The target was a predicted PIN-domain nuclease from Thermoflexus hugenholtzii.

Its sequence: MRFLLNMNMPRSLSKHLQDKGYSCRHAGDIGLSHAEDWQIIEEARRQEEIILTHDLDYGRLLAFTRQSSPSIIIFRTRRSQPDQIFQKLIDILPQVEEYLRRGSIIVVEDQIIRIRRLPFDEPRR

The starting minibinder: QEQTLPAHASDVVIVTYTDEDDGSSVTITIDFETGEVTVDQQGDFEEEIEIEITQVSPNSYILRVPRRALRRRGGRRPRVRVRRFPLLL

Folding the sequences together gives this model.
């Protein structure tokens, strides 16, 4: 699995993931420090990366586009120190790996994981 | 114990309750699209306790789990099974 961290994620999380054998980039390390959210989404899609973020707005943006990628994990845990986010990610990966491979938005809370499969099919009709 | 679950009809929701004293856990996976619910319990258990999932609005559910299903301190944990889940077909 390959991850792209947006600017609200700590850079030290990249090192934790790389030490565990994952590919991981941070937006600040690849010239995207000032990128808009849609630019982060397009970069992650192009590189087949899973976005890691605290920002719920990523889910809304994908809903409007009806695209099936990238997968996004949104962390909404009470504690958000880098090692706590890392441990939470590693703990949940076995449960969500297949959803991430197929394209999903995943919101992670302390006791709850909410998974919405992509593309969003919000009925207006 | 009650837990409010914001969820759309196409969501999968995974809820985990962990006993801090012995590390035992109950994991409940709810696929709102298919109506399938699975329960994964770690440890020994001796009786069945039913859980309830009730829709309270189009995008919100209440999960009710009896406290007996969540711990074994001072007693034995029951086996948990789903009693009520409105099908969203």
């Amino acid at each position: 699995m390959r991850f792209l961290l947006n600017m609200n994620m700590p850079r030290s999380l990249s090192k934790h993931l790389q030490d565990k054998g994952y590919s991981c980039r941070h937006a600040g390390d690849i010239g995207l420090s000032h990128a808009e959210d849609w630019q982060i989404i397009e970069e992650a899609r192009r590189q087949e990366e899973i976005i890691l973020t605290h920002d719920l707005d990523y889910g809304r943006l994908l809903a409007f586009t009806r695209q099936s990628s990238p997968s996004i994990i949104i962390f909404r845990t009470r504690r958000s120190q880098p090692d706590q986010i890392f441990q939470k990610l590693i703990d949940i990966l076995p449960q969500v790996e297949e959803y991430l491979r197929r394209g999903s938005i995943i919101v992670v809370e302390d006791q709850i994981i909410r998974i919405r499969r992509l593309p969003f099919d919000e009925p207006r009709r | 114990q009650e837990q409010t679950l914001p969820a759309h009809a196409s969501d999968v929701v995974i809820v985990t309750y962990t006993d801090e004293d012995d590390g035992s856990s109950v994991t409940i996976t709810i696929d709102f699209e298919t109506g399938e619910v699975t329960v994964d319990q770690q440890g020994d258990f001796e009786e069945e306790i039913e859980i309830e999932i009730t829709q309270v609005s189009p995008n919100s559910y209440i999960l009710r789990v009896p406290r007996r299903a969540l711990r074994r301190r001072g007693g034995r944990r029951p086996r948990v099974r789903v009693r009520r889940f409105p099908l969203l077909l």

Every structure and outcome here was computed rather than measured, so real binding may differ.

Let's begin with binder mutation Y17E, which on a quick pass seemed to hurt predicted binding badly. Both tyrosine and glutamate, on the binder's second strand, only grazed target Q111, so local contacts didn't explain the drop. Farther off, binder Q3 came away from target I112, and binder H8 stopped resting against target R116. The starting design remained the parent.

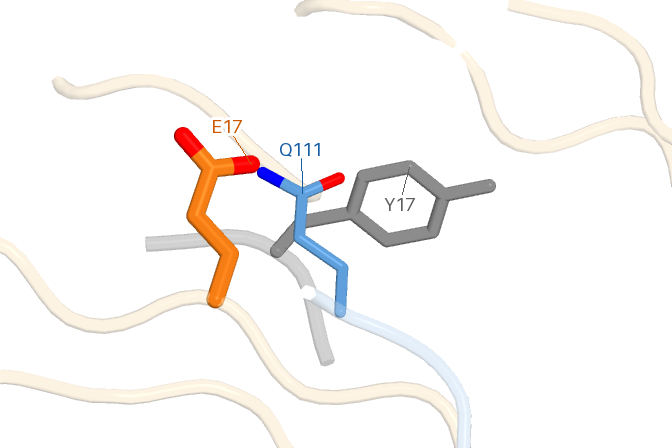
Y17E beside target Q111, with the old side chain in gray, the new one in orange and the target in blue. The close-ups each come from a single predicted structure, whose polar contacts are dashed; some don't hold up in repeat predictions, and the text doesn't count them.

Predicted binding after Q3R/E33R was weaker. On the first strand, R3 kept glutamine's contact with target I112 and added a hydrogen bond to Q111. In a binder loop, E33 had formed a salt bridge with target R117, whereas R33 bridged to target D121 and put a positive charge beside R117. That repulsion was a plausible culprit, though neither mutation was tested alone.

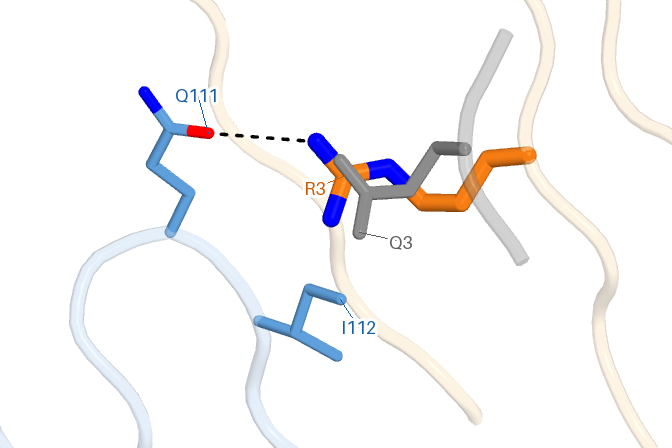
Q3R with target Q111 and I112.

What S10K did, basically, was leave modelled binding about as it was. The loop serine had only brushed target I115, R116 and R117, while lysine reached target D121 and formed a salt bridge. Perhaps the cost of pulling those charges from water offset the gain. The parent stayed.

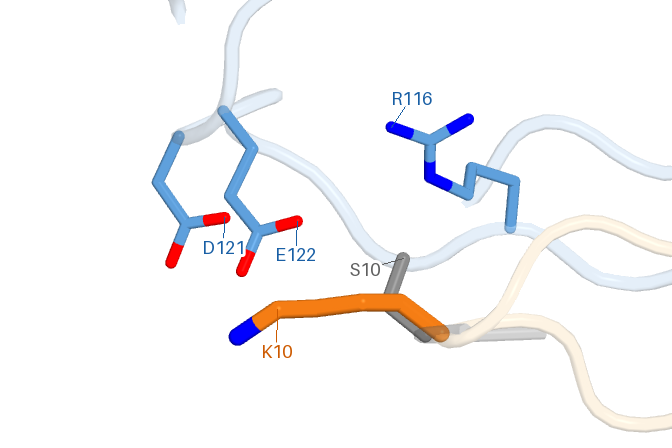
S10K with target R116, D121 and E122.

The D11Y variant was predicted to bind the target worse. In the same loop, aspartate had both lain against target R116 and paired with its charge. Tyrosine kept the contact but, being neutral, gave up the salt bridge, and binder H8 lost its packing against that arginine too.

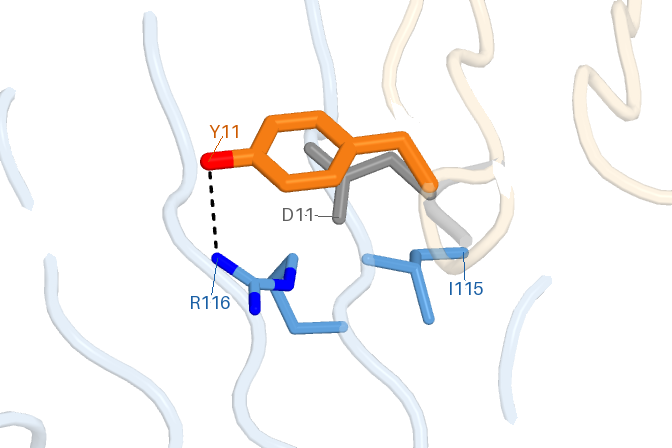
D11Y with target I115 and R116.

For D11K, the model's output was severely impaired binding. Despite a new backbone hydrogen bond to target I115, lysine replaced the attraction to R116 with a like charge, and binder H8 again lost its packing. Repulsion could explain why lysine fared worse than tyrosine.

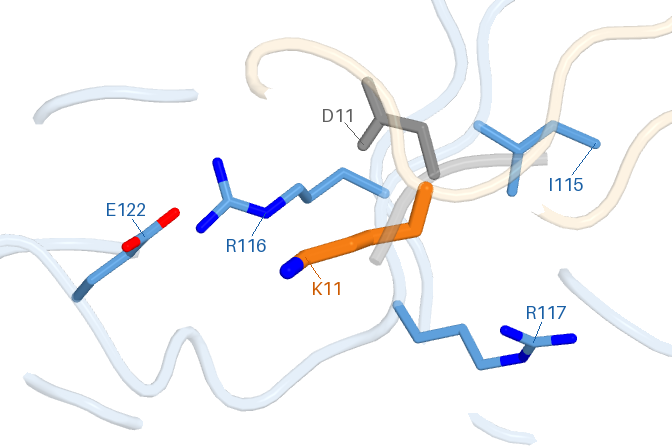
D11K with target I115, R116, R117 and E122.

With P6S, the binder's predicted hold on the target tightened. Proline, in the first strand, had hardly reached target R114, while serine brought a backbone hydrogen bond to it. Proline restricts the backbone and lacks an amide hydrogen, so replacing it may have let the strand settle more comfortably, even though binder Q3 lost contact with target I112. This variant became the parent.

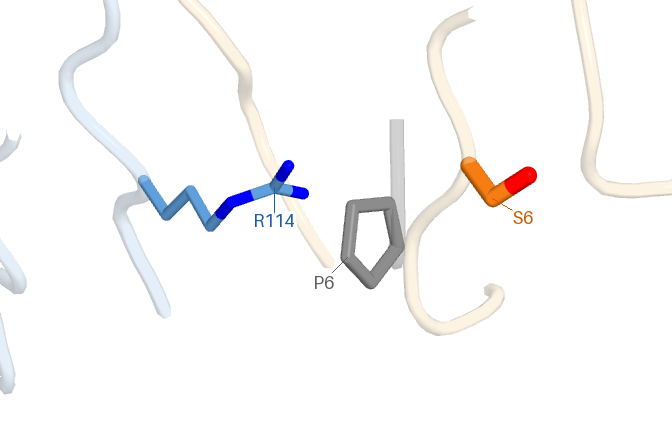
P6S with target R114.

At first glance, V15H seemed to hurt computed binding. Both side chains sat against target I112 from the second strand, but valine, hydrophobic and at home in strands, probably suited that spot better than polar histidine. Meanwhile, target R116 lost its packing with binder H8 and its salt bridge with binder D11.

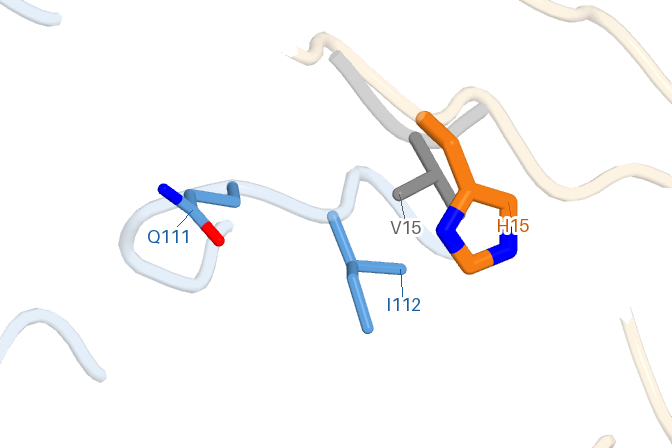
V15H with target Q111 and I112.

Expected binding after L5H was about the same. Like leucine, histidine leaned on target I112 from the first strand, and it added a hydrogen bond to E109. Other contacts appeared as well, including those from binder Y17 and R67 to target Q111, but they brought no clear benefit, and the mutation was set aside.

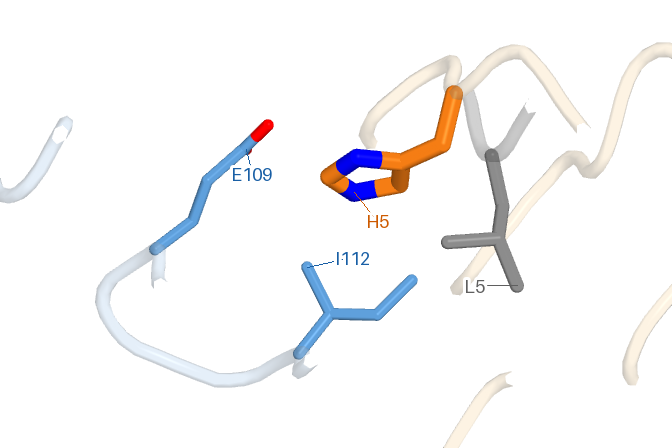
L5H with target E109 and I112, the old binder laid onto the new pose.

What L5Y/D11S did, in essence, was leave predicted binding where it stood. Tyrosine kept leucine's contact with target I112 and extended to E109. Serine still touched target R116, but without aspartate's salt bridge. So that bridge was dispensable here, although a gain from one mutation might have masked a loss from the other. Neither was kept.

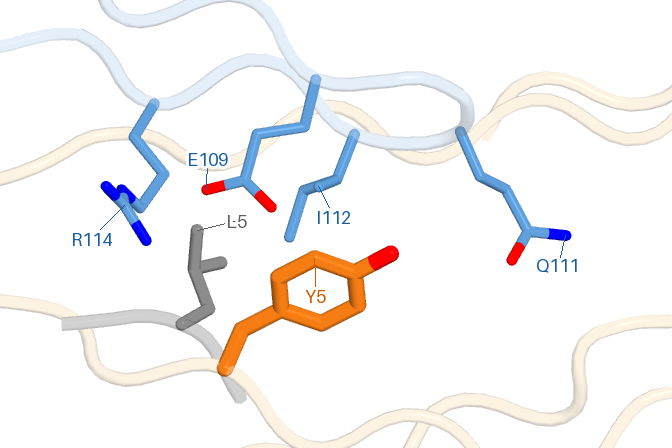
L5Y with target E109, Q111, I112 and R114, the old binder laid onto the new pose.

The L5E/A69P variant bound the target better in the prediction. Glutamate preserved leucine's packing against target I112 and added a salt bridge to R114, despite lying near the negative E109. Binder Q3 also regained target I112 and hydrogen-bonded to E109. Loop position 69 had no lasting target contact before or after, though proline might have stiffened the loop. The credit couldn't be divided, and both mutations joined P6S in the new parent.

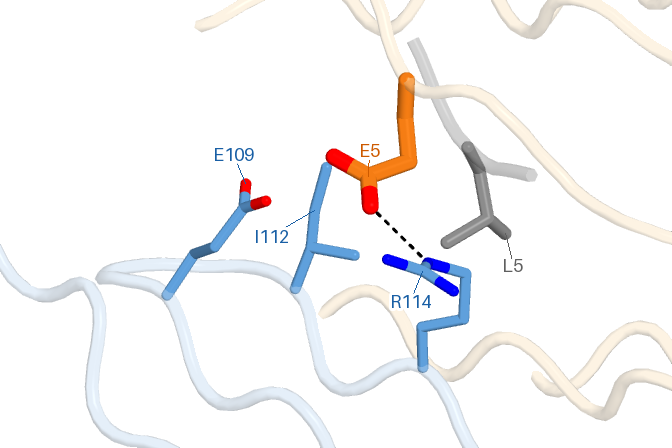
L5E with target E109, I112 and R114, the old binder laid onto the new pose.

For T4E, the model returned greatly impaired binding. Neither threonine nor glutamate steadily touched the target, so the effect was presumably indirect. Along the same first strand, binder Q3 lost its hydrogen bond to target E109, and binder H8 slipped off target R116, suggesting that the strand had been disturbed.

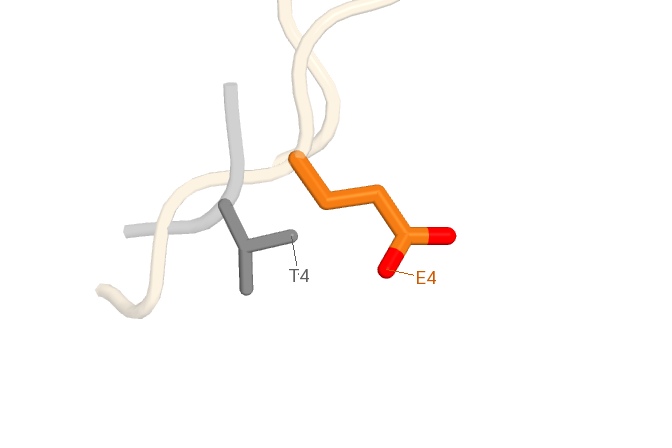
T4E, with no target residue close enough to draw.

With F85Y, the modelled hold on the target was essentially unchanged. This position, on the binder's seventh strand, made no regular target contact with or without the added hydroxyl, and the parent was retained.

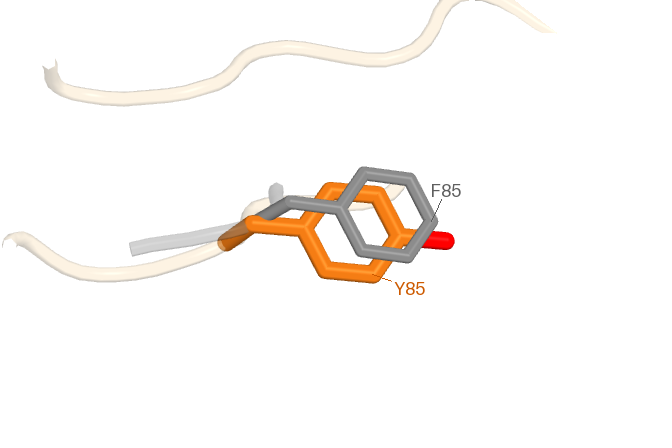
F85Y, with no target residue close enough to draw.

A quick look at I14K suggested that it hurt predicted binding severely. In the parent's second strand, I14 had shared a backbone hydrogen bond with target I113. With lysine, the model couldn't place the binder reliably, so there were no new contacts to trust. One reasonable inference was that a charge was poorly tolerated beside this hydrophobic part of the target.

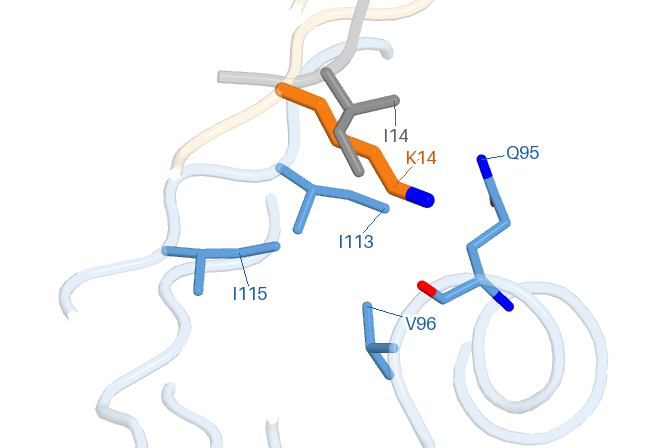
I14K laid onto the parent's pose, with target Q95, V96, I113 and I115.

Computed binding after E5L/S10R was much the same. Restoring leucine kept the contact with target I112 and removed both the R114 salt bridge and the like charge near E109. In the loop, arginine lay against target D121, where serine had made only glancing target contacts. This cautioned against crediting the earlier gain to E5 alone, although R10 could have compensated for its loss. The pair wasn't adopted.

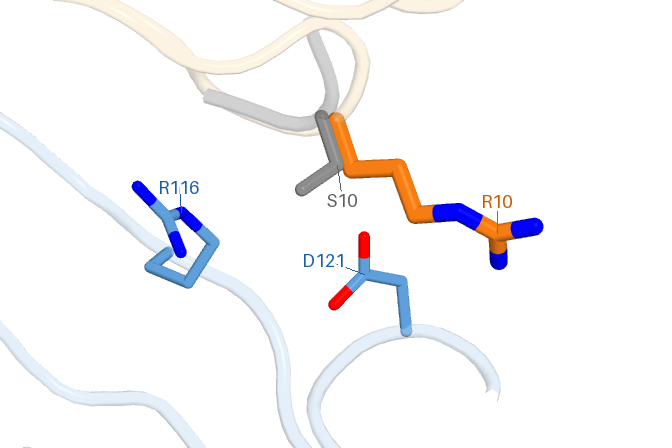
S10R with target R116 and D121.

Basically, E52V/L89Q left expected binding as it was. Position 52 lay on the binder's fifth strand and position 89 at its very end, and neither engaged the target consistently, before or after. The parent stood.

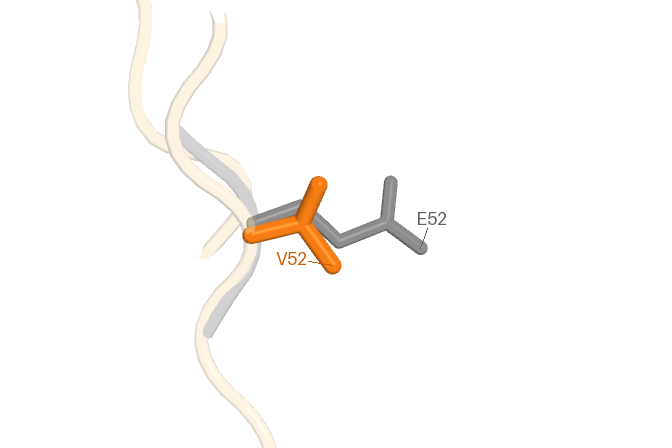
E52V, with no target residue close enough to draw.

The variant with L89Q alone was predicted to bind about as well as the parent. Trading the terminal leucine for polar glutamine neither made nor broke a stable target contact, and it wasn't carried forward.

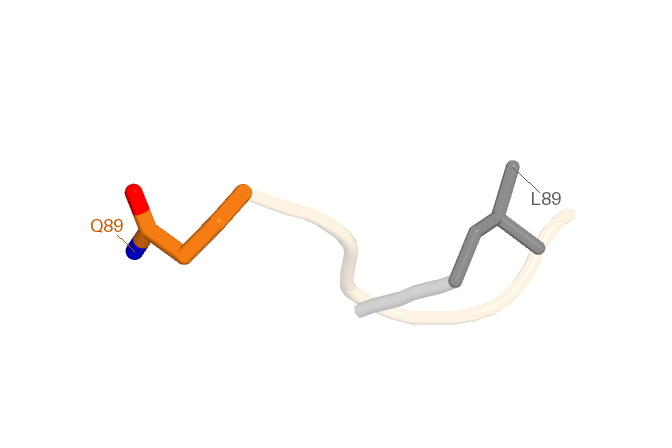
L89Q, the old binder laid onto the new pose, with no target residue close enough to draw.

So the best design overall was L5E/P6S/A69P, with a confidently modelled interface and better predicted binding than the start.

Its sequence: QEQTESAHASDVVIVTYTDEDDGSSVTITIDFETGEVTVDQQGDFEEEIEIEITQVSPNSYILRVPRRPLRRRGGRRPRVRVRRFPLLL

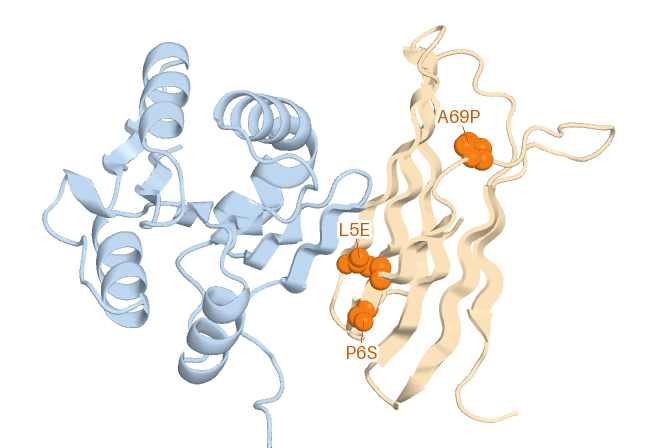
The whole final complex, with the target in pale blue, the binder in pale orange and the side chains of L5E/P6S/A69P as orange spheres.

What, then, did this target want from a binder? The predictions favored strand pairing, with the backbones of binder V12, I14 and T16 bonded to target I115, I113 and Q111. They favored hydrophobic side chains along that strand: V12 against target Y99 and I115, V15 against target I112, and isoleucine over lysine at 14. Around this core they favored acidic residues facing the target's arginines, with binder D11 at R116, D31 and E33 at R117 and, less certainly, E5 at R114.

On the binder's first strand, serine was preferred to proline at 6, the only gain traced to a single mutation, while position 5 accepted several side chains that all touched target I112. The packing of binder H8 against target R116 looked worth protecting, since it vanished in every poorer variant that could be placed reliably, though H8 itself was never mutated.

Finally, the predictions argued for avoiding lysine at binder positions 11 and 14, tyrosine at 11, histidine at 15 and possibly arginine at 33. They also favored keeping T4 and Y17 over glutamate, however little those residues touched the target.